Side-chain replacements in a minibinder against chorismate pyruvate-lyase

This site on chorismate pyruvate-lyase from Pseudomonadota poses a mixed chemical problem: nonpolar side chains lie among carboxylates and stretches of loop backbone. A binder has to cover the former without leaving the polar groups short of partners. Here a 79-residue minibinder meets the site with two helices. All structures and outcomes are computed predictions, untested by experiment.

Target sequence: MSDDASTLLRTISWFTEPPSVLPEHIGDWLMETSSMTQRLEKYCAQLRVTLCREGFITPQMLGEERDQLPADERYWLREVVLYGDDRPWLFGRTIVPQQTLEGSGAALTKIGNQPLGRYLFEQKSLTRDYIHTGCCEGLWARRSRLCLSGHPLLLTELFLPESPVYYTPGDEGWQVI

Starting binder, the initial lead: NDDEGLTPEEKKEKIFRERLQAATDFLVGQTLWLYRQFVKEIEESDGGDVEKILERFLRRVGRARKRFVREVKKLIAAQ

A model of the two together, with the target as the first chain:
Amino acid sequence: MSDDASTLLRTISWFTEPPSVLPEHIGDWLMETSSMTQRLEKYCAQLRVTLCREGFITPQMLGEERDQLPADERYWLREVVLYGDDRPWLFGRTIVPQQTLEGSGAALTKIGNQPLGRYLFEQKSLTRDYIHTGCCEGLWARRSRLCLSGHPLLLTELFLPESPVYYTPGDEGWQVI
Amino acid sequence: NDDEGLTPEEKKEKIFRERLQAATDFLVGQTLWLYRQFVKEIEESDGGDVEKILERFLRRVGRARKRFVREVKKLIAAQ
Repeated sequence: MSDDASTLLRTISWFTEPPSVLPEHIGDWLMETSSMTQRLEKYCAQLRVTLCREGFITPQMLGEERDQLPADERYWLREVVLYGDDRPWLFGRTIVPQQTLEGSGAALTKIGNQPLGRYLFEQKSLTRDYIHTGCCEGLWARRSRLCLSGHPLLLTELFLPESPVYYTPGDEGWQVI
Repeated sequence: NDDEGLTPEEKKEKIFRERLQAATDFLVGQTLWLYRQFVKEIEESDGGDVEKILERFLRRVGRARKRFVREVKKLIAAQ
């Protein structure tokens, strides 16, 4: 699961403006400016985080993601899958430059199995520079550059097939919990 | 594709075709994703959970199929 998701994210061409083929209801989800974790929680009884990979990586391991972040000697990587009622909904990939960890982001390495989005959006100093959207093999993704007290990090989110993102609010059987 | 020079009717037809293609791509892409995960689960199984793995895969594909049918019906009704 996580290896396929990571590979897919690395092949996406990112759009600065949402493309015309993006359905409006999916675009509403992708352009969510508050916590995606909190939004997903409304659609399930239990949202569970599974930590897939965490650790420091070098700039050479970033590829084009390096162009979205300041140059640094190393970056902290965190990859997770969010499960809503045991269904895989979201693959999250977070890249944090060392300089961000030395500043307001020091706690980010200690999150563990807790939802990163909840932690981030509780921080008064959090801002968002952009949301870019992408699509590959029929799955939608978004990528945000976030800043904690002016220090950037990159959050990339692939919405998996069973995600509520792919349902409209008026679909039969779909309910907000 | 540039929308310049299209009549309102021609723009509507173009949007319909693009959305129908997007719905089809979504069905195919999601089915391939689910199939790859299913294959990996089978390969990692010791055999005791094969029926559970298959039933979960079929249920997930069934949801993708239902989404496709509903999306296409909405597009046709809006045409």

Round 1. G29Y/R63F versus the current lead: a large predicted advantage to the lead. Binder Gly29, on helix 1, grazes target Glu137, while Arg63, on helix 2, rests against target Tyr167 near the like-charged Arg87. The variant cannot be placed reliably, so neither replacement can be singled out.

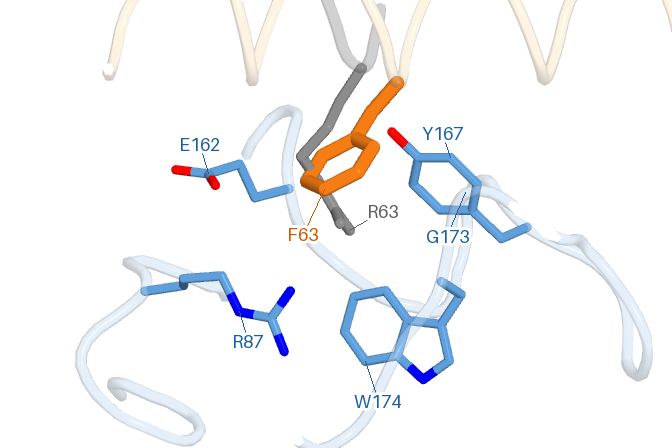
R63F near target Arg87, Tyr167 and Trp174, with the old side chain gray, the new one orange and target residues blue. Throughout, dashed lines are the polar contacts of just the one model drawn; a bond that most other predictions lack is treated as absent in the text.

Round 2. The modelled interface of W33L/R60N is likely far worse than the current lead's. Binder Trp33 covers target Asp4, Ala5, Leu8, Leu139, Leu160 and Pro161, and binder Arg60 pairs with target Glu162. No dependable pose emerges; leucine may be too small for that broad patch.

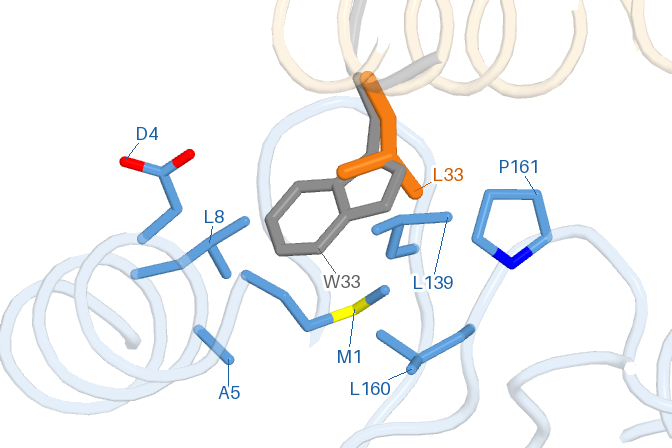
W33L laid onto the earlier pose, among target Leu8, Leu139, Leu160 and Pro161.

Round 3. Variant D25L/R36N shows essentially no change in predicted affinity and is not kept. Binder Asp25 only brushes target Gly138, while binder Arg36 forms a salt bridge with target Glu137. Neither new residue holds a contact, suggesting that this bridge contributes little.

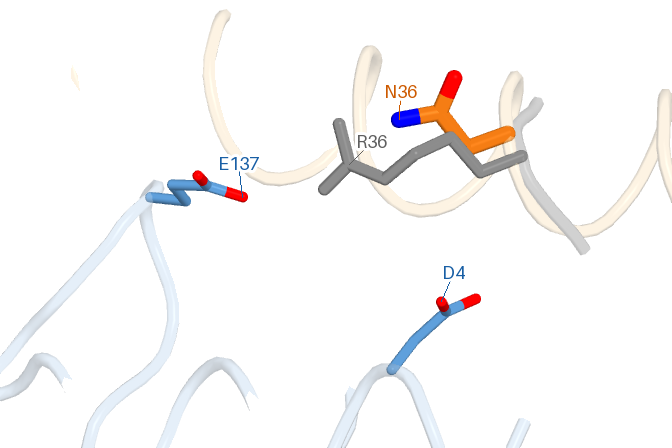
R36N with target Asp4 and Glu137.

Round 4. In this model, R19K/Q37N appears to leave the binder worse at binding. Binder Arg19 skims target Ser20 and Val21, and binder Gln37 hydrogen-bonds to target Asp4. The shorter asparagine might not reach that carboxylate, but the variant's placement is too uncertain to tell.

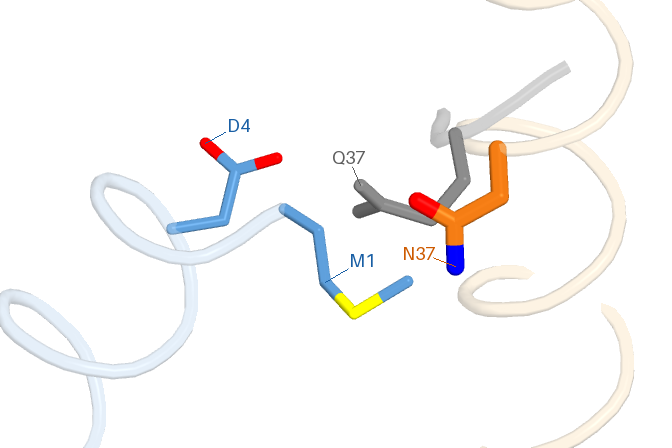
Q37N with target Met1 and Asp4.

Round 5. For A22I, we expect much stronger binding than the current lead's. On helix 1, Ala22 scarcely reaches target Val21, whereas isoleucine packs against both Val21 and Leu22, plausibly burying more of this nonpolar loop. Binder Glu18 and Arg19 also engage target Val21, and binder Phe26 gains target Ile26. A22I is carried forward.

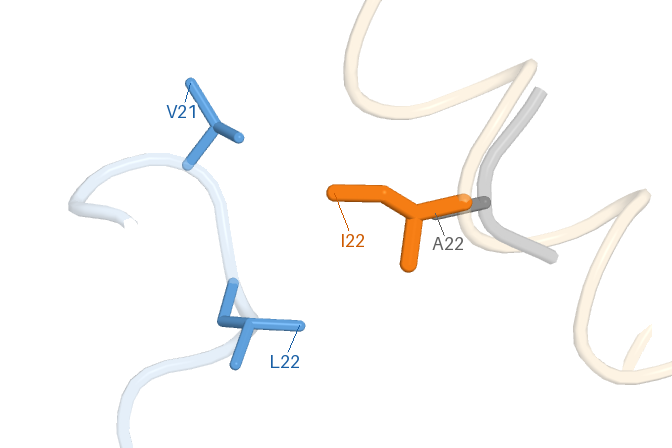
A22I with target Val21 and Leu22.

Round 6. F26R/R60N versus the current lead: predicted advantage to the variant. Binder Arg26 keeps phenylalanine's contacts with target Ile26, Gly138 and Tyr166 but loses Trp140. Binder Asn60 still touches target Glu162, whose salt bridge passes to binder Arg56, and binder Arg67 gains a hydrogen bond to the target's Pro161 backbone. Credit cannot be divided, and both replacements are kept.

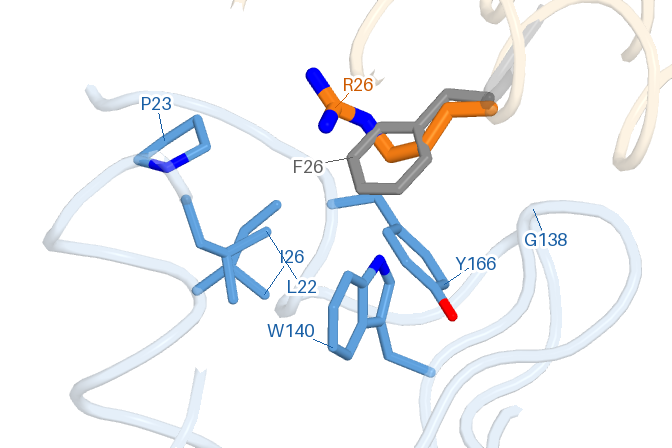
F26R with target Ile26, Gly138, Trp140 and Tyr166.

Round 7. The computed interface of Q30R/R67N is likely much worse than the current lead's. At binder position 30, arginine retains glutamine's hydrogen bond to the target's Gly138 backbone but leaves Leu139 and Pro161. Binder Asn67 bonds to the backbone of target Tyr166 instead of Pro161 and gives up packing on Tyr166 and Tyr167. Lost nonpolar coverage may outweigh the new hydrogen bonds.

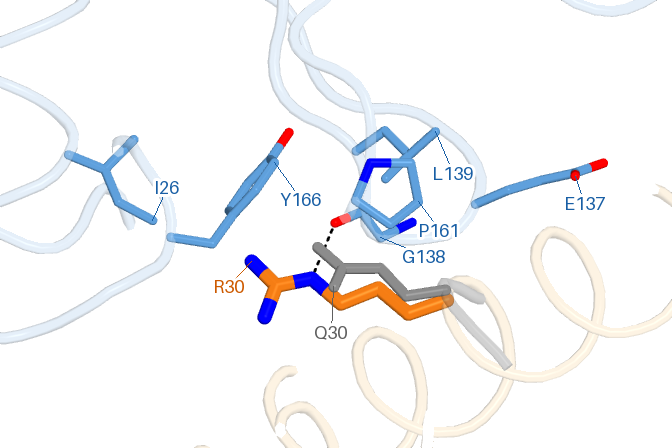
Q30R with target Glu137, Gly138, Leu139, Pro161 and Tyr166.

Round 8. Variant Q30A shows a large loss in predicted affinity, with no trustworthy pose. Binder Gln30 bonds to the target's Gly138 backbone and lies against Leu139, Pro161 and Tyr166. In this lead, a methyl group apparently cannot stand in for the longer amide.

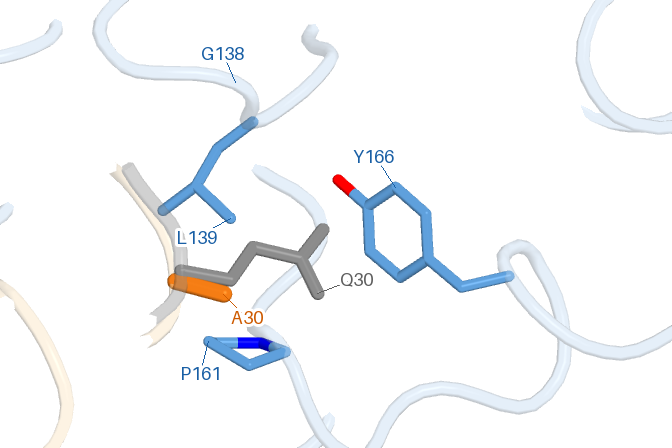
Q30A with target Gly138, Leu139, Pro161 and Tyr166.

Round 9. In this model, I15R appears to leave the binder far worse at binding. Neither residue at this helix 1 position touches the target steadily, so direct contacts do not explain the result. The pose shifts, separating binder Arg26 from target Gly138, and binder Trp33 and Gln37 from target Met1.

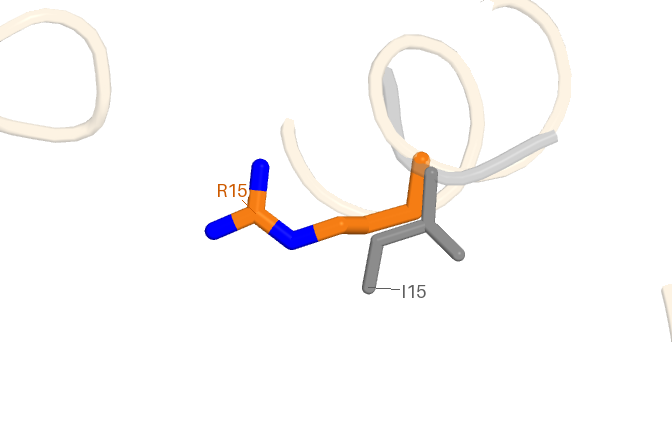
I15R, with the old binder laid onto the new pose and no target residue near enough to draw.

Round 10. For R26F/Q30A, we expect stronger binding than the current lead's. Binder Phe26 trades arginine's contacts with target Ile26 and Gly138 for Leu139 and Pro161, keeping Tyr166, while binder Ala30 touches only target Pro161. The ring now covers what Gln30 covered, which may explain why alanine suits Phe26 but not Arg26. Both replacements are carried forward.

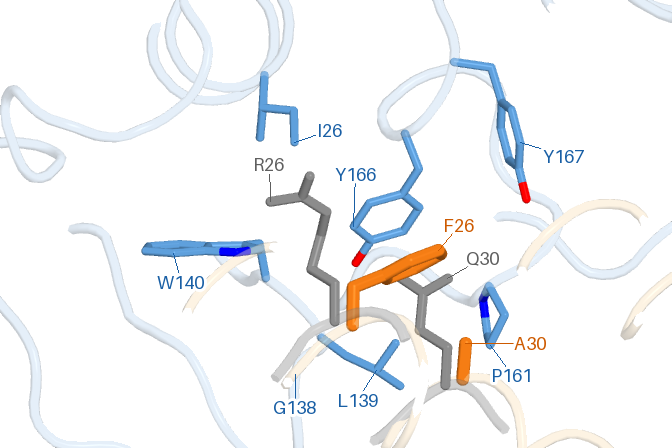
R26F/Q30A with target Gly138, Leu139, Pro161 and Tyr166.

Round 11. F26L/W33F versus the current lead: predicted advantage to the lead. Binder Leu26 holds target Tyr166 but no longer reaches Leu139 or Pro161. Binder Phe33 keeps all of tryptophan's partners except target Ala5, so the larger packing loss is at position 26.

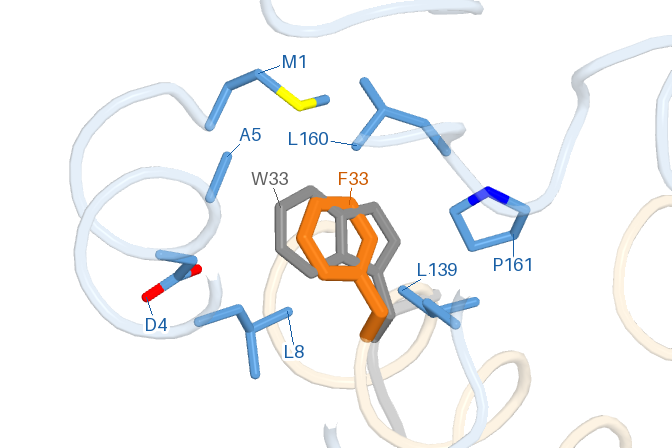
W33F with target Ala5, Leu8, Leu139 and Pro161.

Round 12. The modelled interface of W33L/Q37Y is likely far worse than the current lead's. Binder Leu33 retains only target Asp4 and Pro161 from tryptophan's wide footprint. Binder Tyr37 touches target Met1 and Pro88 but lacks glutamine's hydrogen bond to Asp4. Either loss could contribute.

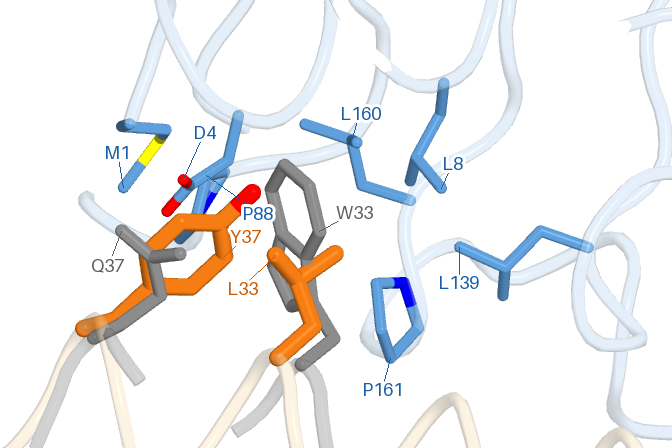
W33L/Q37Y with target Met1, Asp4, Pro88 and Pro161.

Round 13. Variant D25Q/L34I shows a large drop in predicted affinity. Binder Gln25 settles against target Glu137, which aspartate only grazes, but binder Ile34 loses leucine's contact with target Pro161. Binder Ile22 and Trp33 also lose target Leu22 and Leu8, respectively. Isoleucine's branch near the backbone may fit poorly at 34, though that replacement is not isolated.

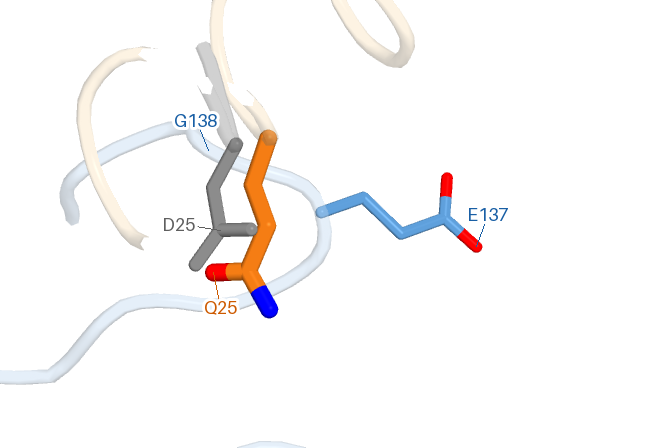
D25Q with target Glu137 and Gly138.

Round 14. In this model, A30I/R63V appears to leave the binder much worse at binding. Binder Ala30 sits against target Pro161, and binder Arg63 against target Tyr167 and Trp174. Isoleucine might crowd the first site and valine fall short of the second, but no reliable pose supports either idea.

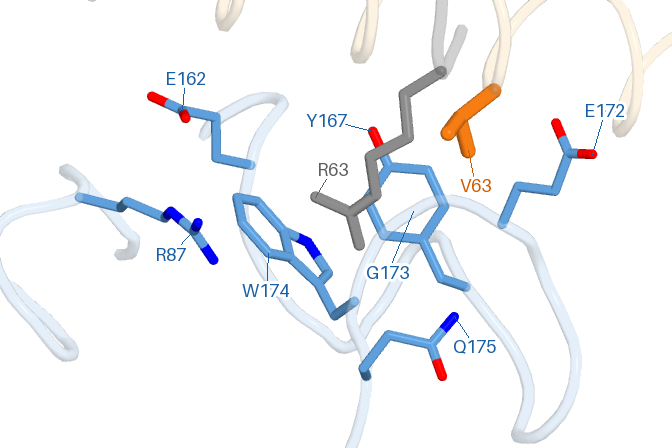
R63V with target Arg87, Tyr167 and Trp174.

Round 15. For W33F, we expect binding on par with the current lead's, and the lead stays. The smaller ring again loses only target Ala5, while binder Gln37 gains a hydrogen bond to the target's Met1 backbone. This points to F26L as the likely cost in round 11.

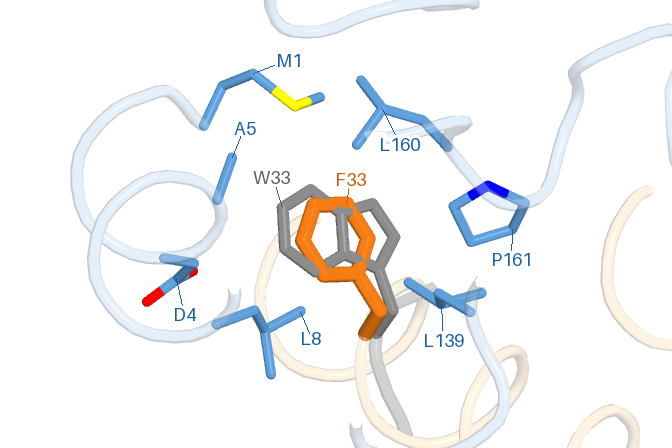
W33F with target Met1, Ala5, Leu8 and Leu139.

Round 16. W33F/N60L versus the current lead: a predicted tie, so neither replacement is kept. Binder Phe33 behaves as before. Binder Leu60 touches target Glu162 without asparagine's hydrogen bond, and binder Arg63 gains one to the target's Glu172 backbone. The bond from position 60 seems dispensable.

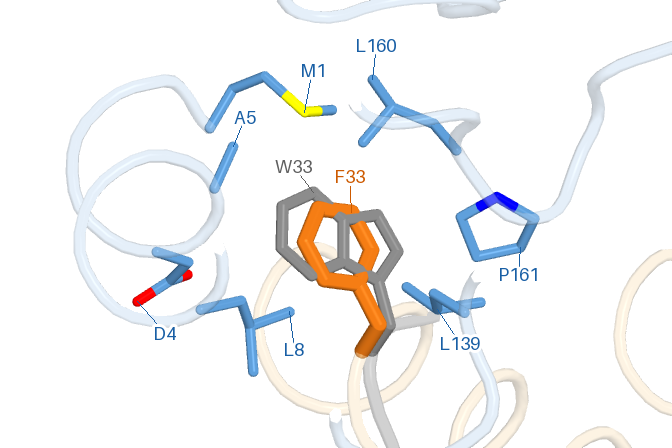
W33F with target Asp4, Leu8, Leu160 and Pro161.

The best design is the round 10 variant, A22I/Q30A/R60N relative to the start, and it is predicted to bind far better than the starting binder.

Final sequence: NDDEGLTPEEKKEKIFRERLQIATDFLVGATLWLYRQFVKEIEESDGGDVEKILERFLRNVGRARKRFVREVKKLIAAQ

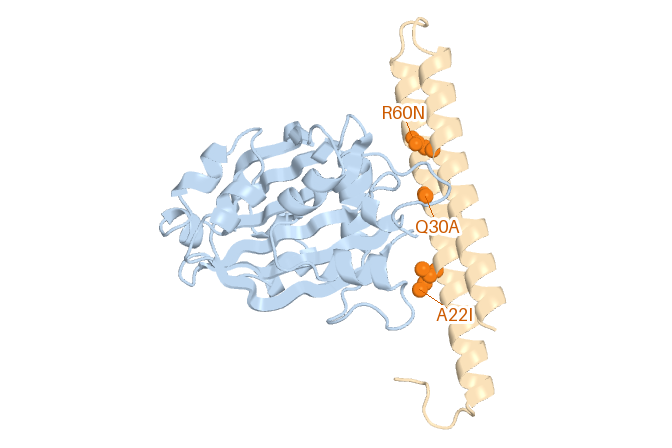
The final complex, with the target pale blue, the binder pale orange and side chains that differ from the start as orange spheres.

The predictions favor a largely nonpolar face on helix 1. Binder position 22 prefers isoleucine to alanine against target Val21 and Leu22. Position 33 does well with an aromatic ring, tryptophan or phenylalanine, over target Leu8, Leu139, Leu160 and Pro161. Binder positions 26 and 30 are best chosen together so that one covers target Leu139 and Pro161, with Phe26 and Ala30 the favored pair. Around this core, the best design keeps Leu34 on target Pro161, Gln37 and Lys40 at target Asp4, and the long Arg63 and Arg67 against target Tyr167, though none is tested alone. The salt bridge from binder Arg36 and the hydrogen bond from Asn60 appear optional.

The predictions disfavor arginine at binder position 15 and Ala30 alongside Arg26. On the weaker evidence of paired replacements, they also argue against leucine at 26 or 33, arginine at 30, isoleucine at 30 or 34, and giving up Gln37, Arg63 or Arg67.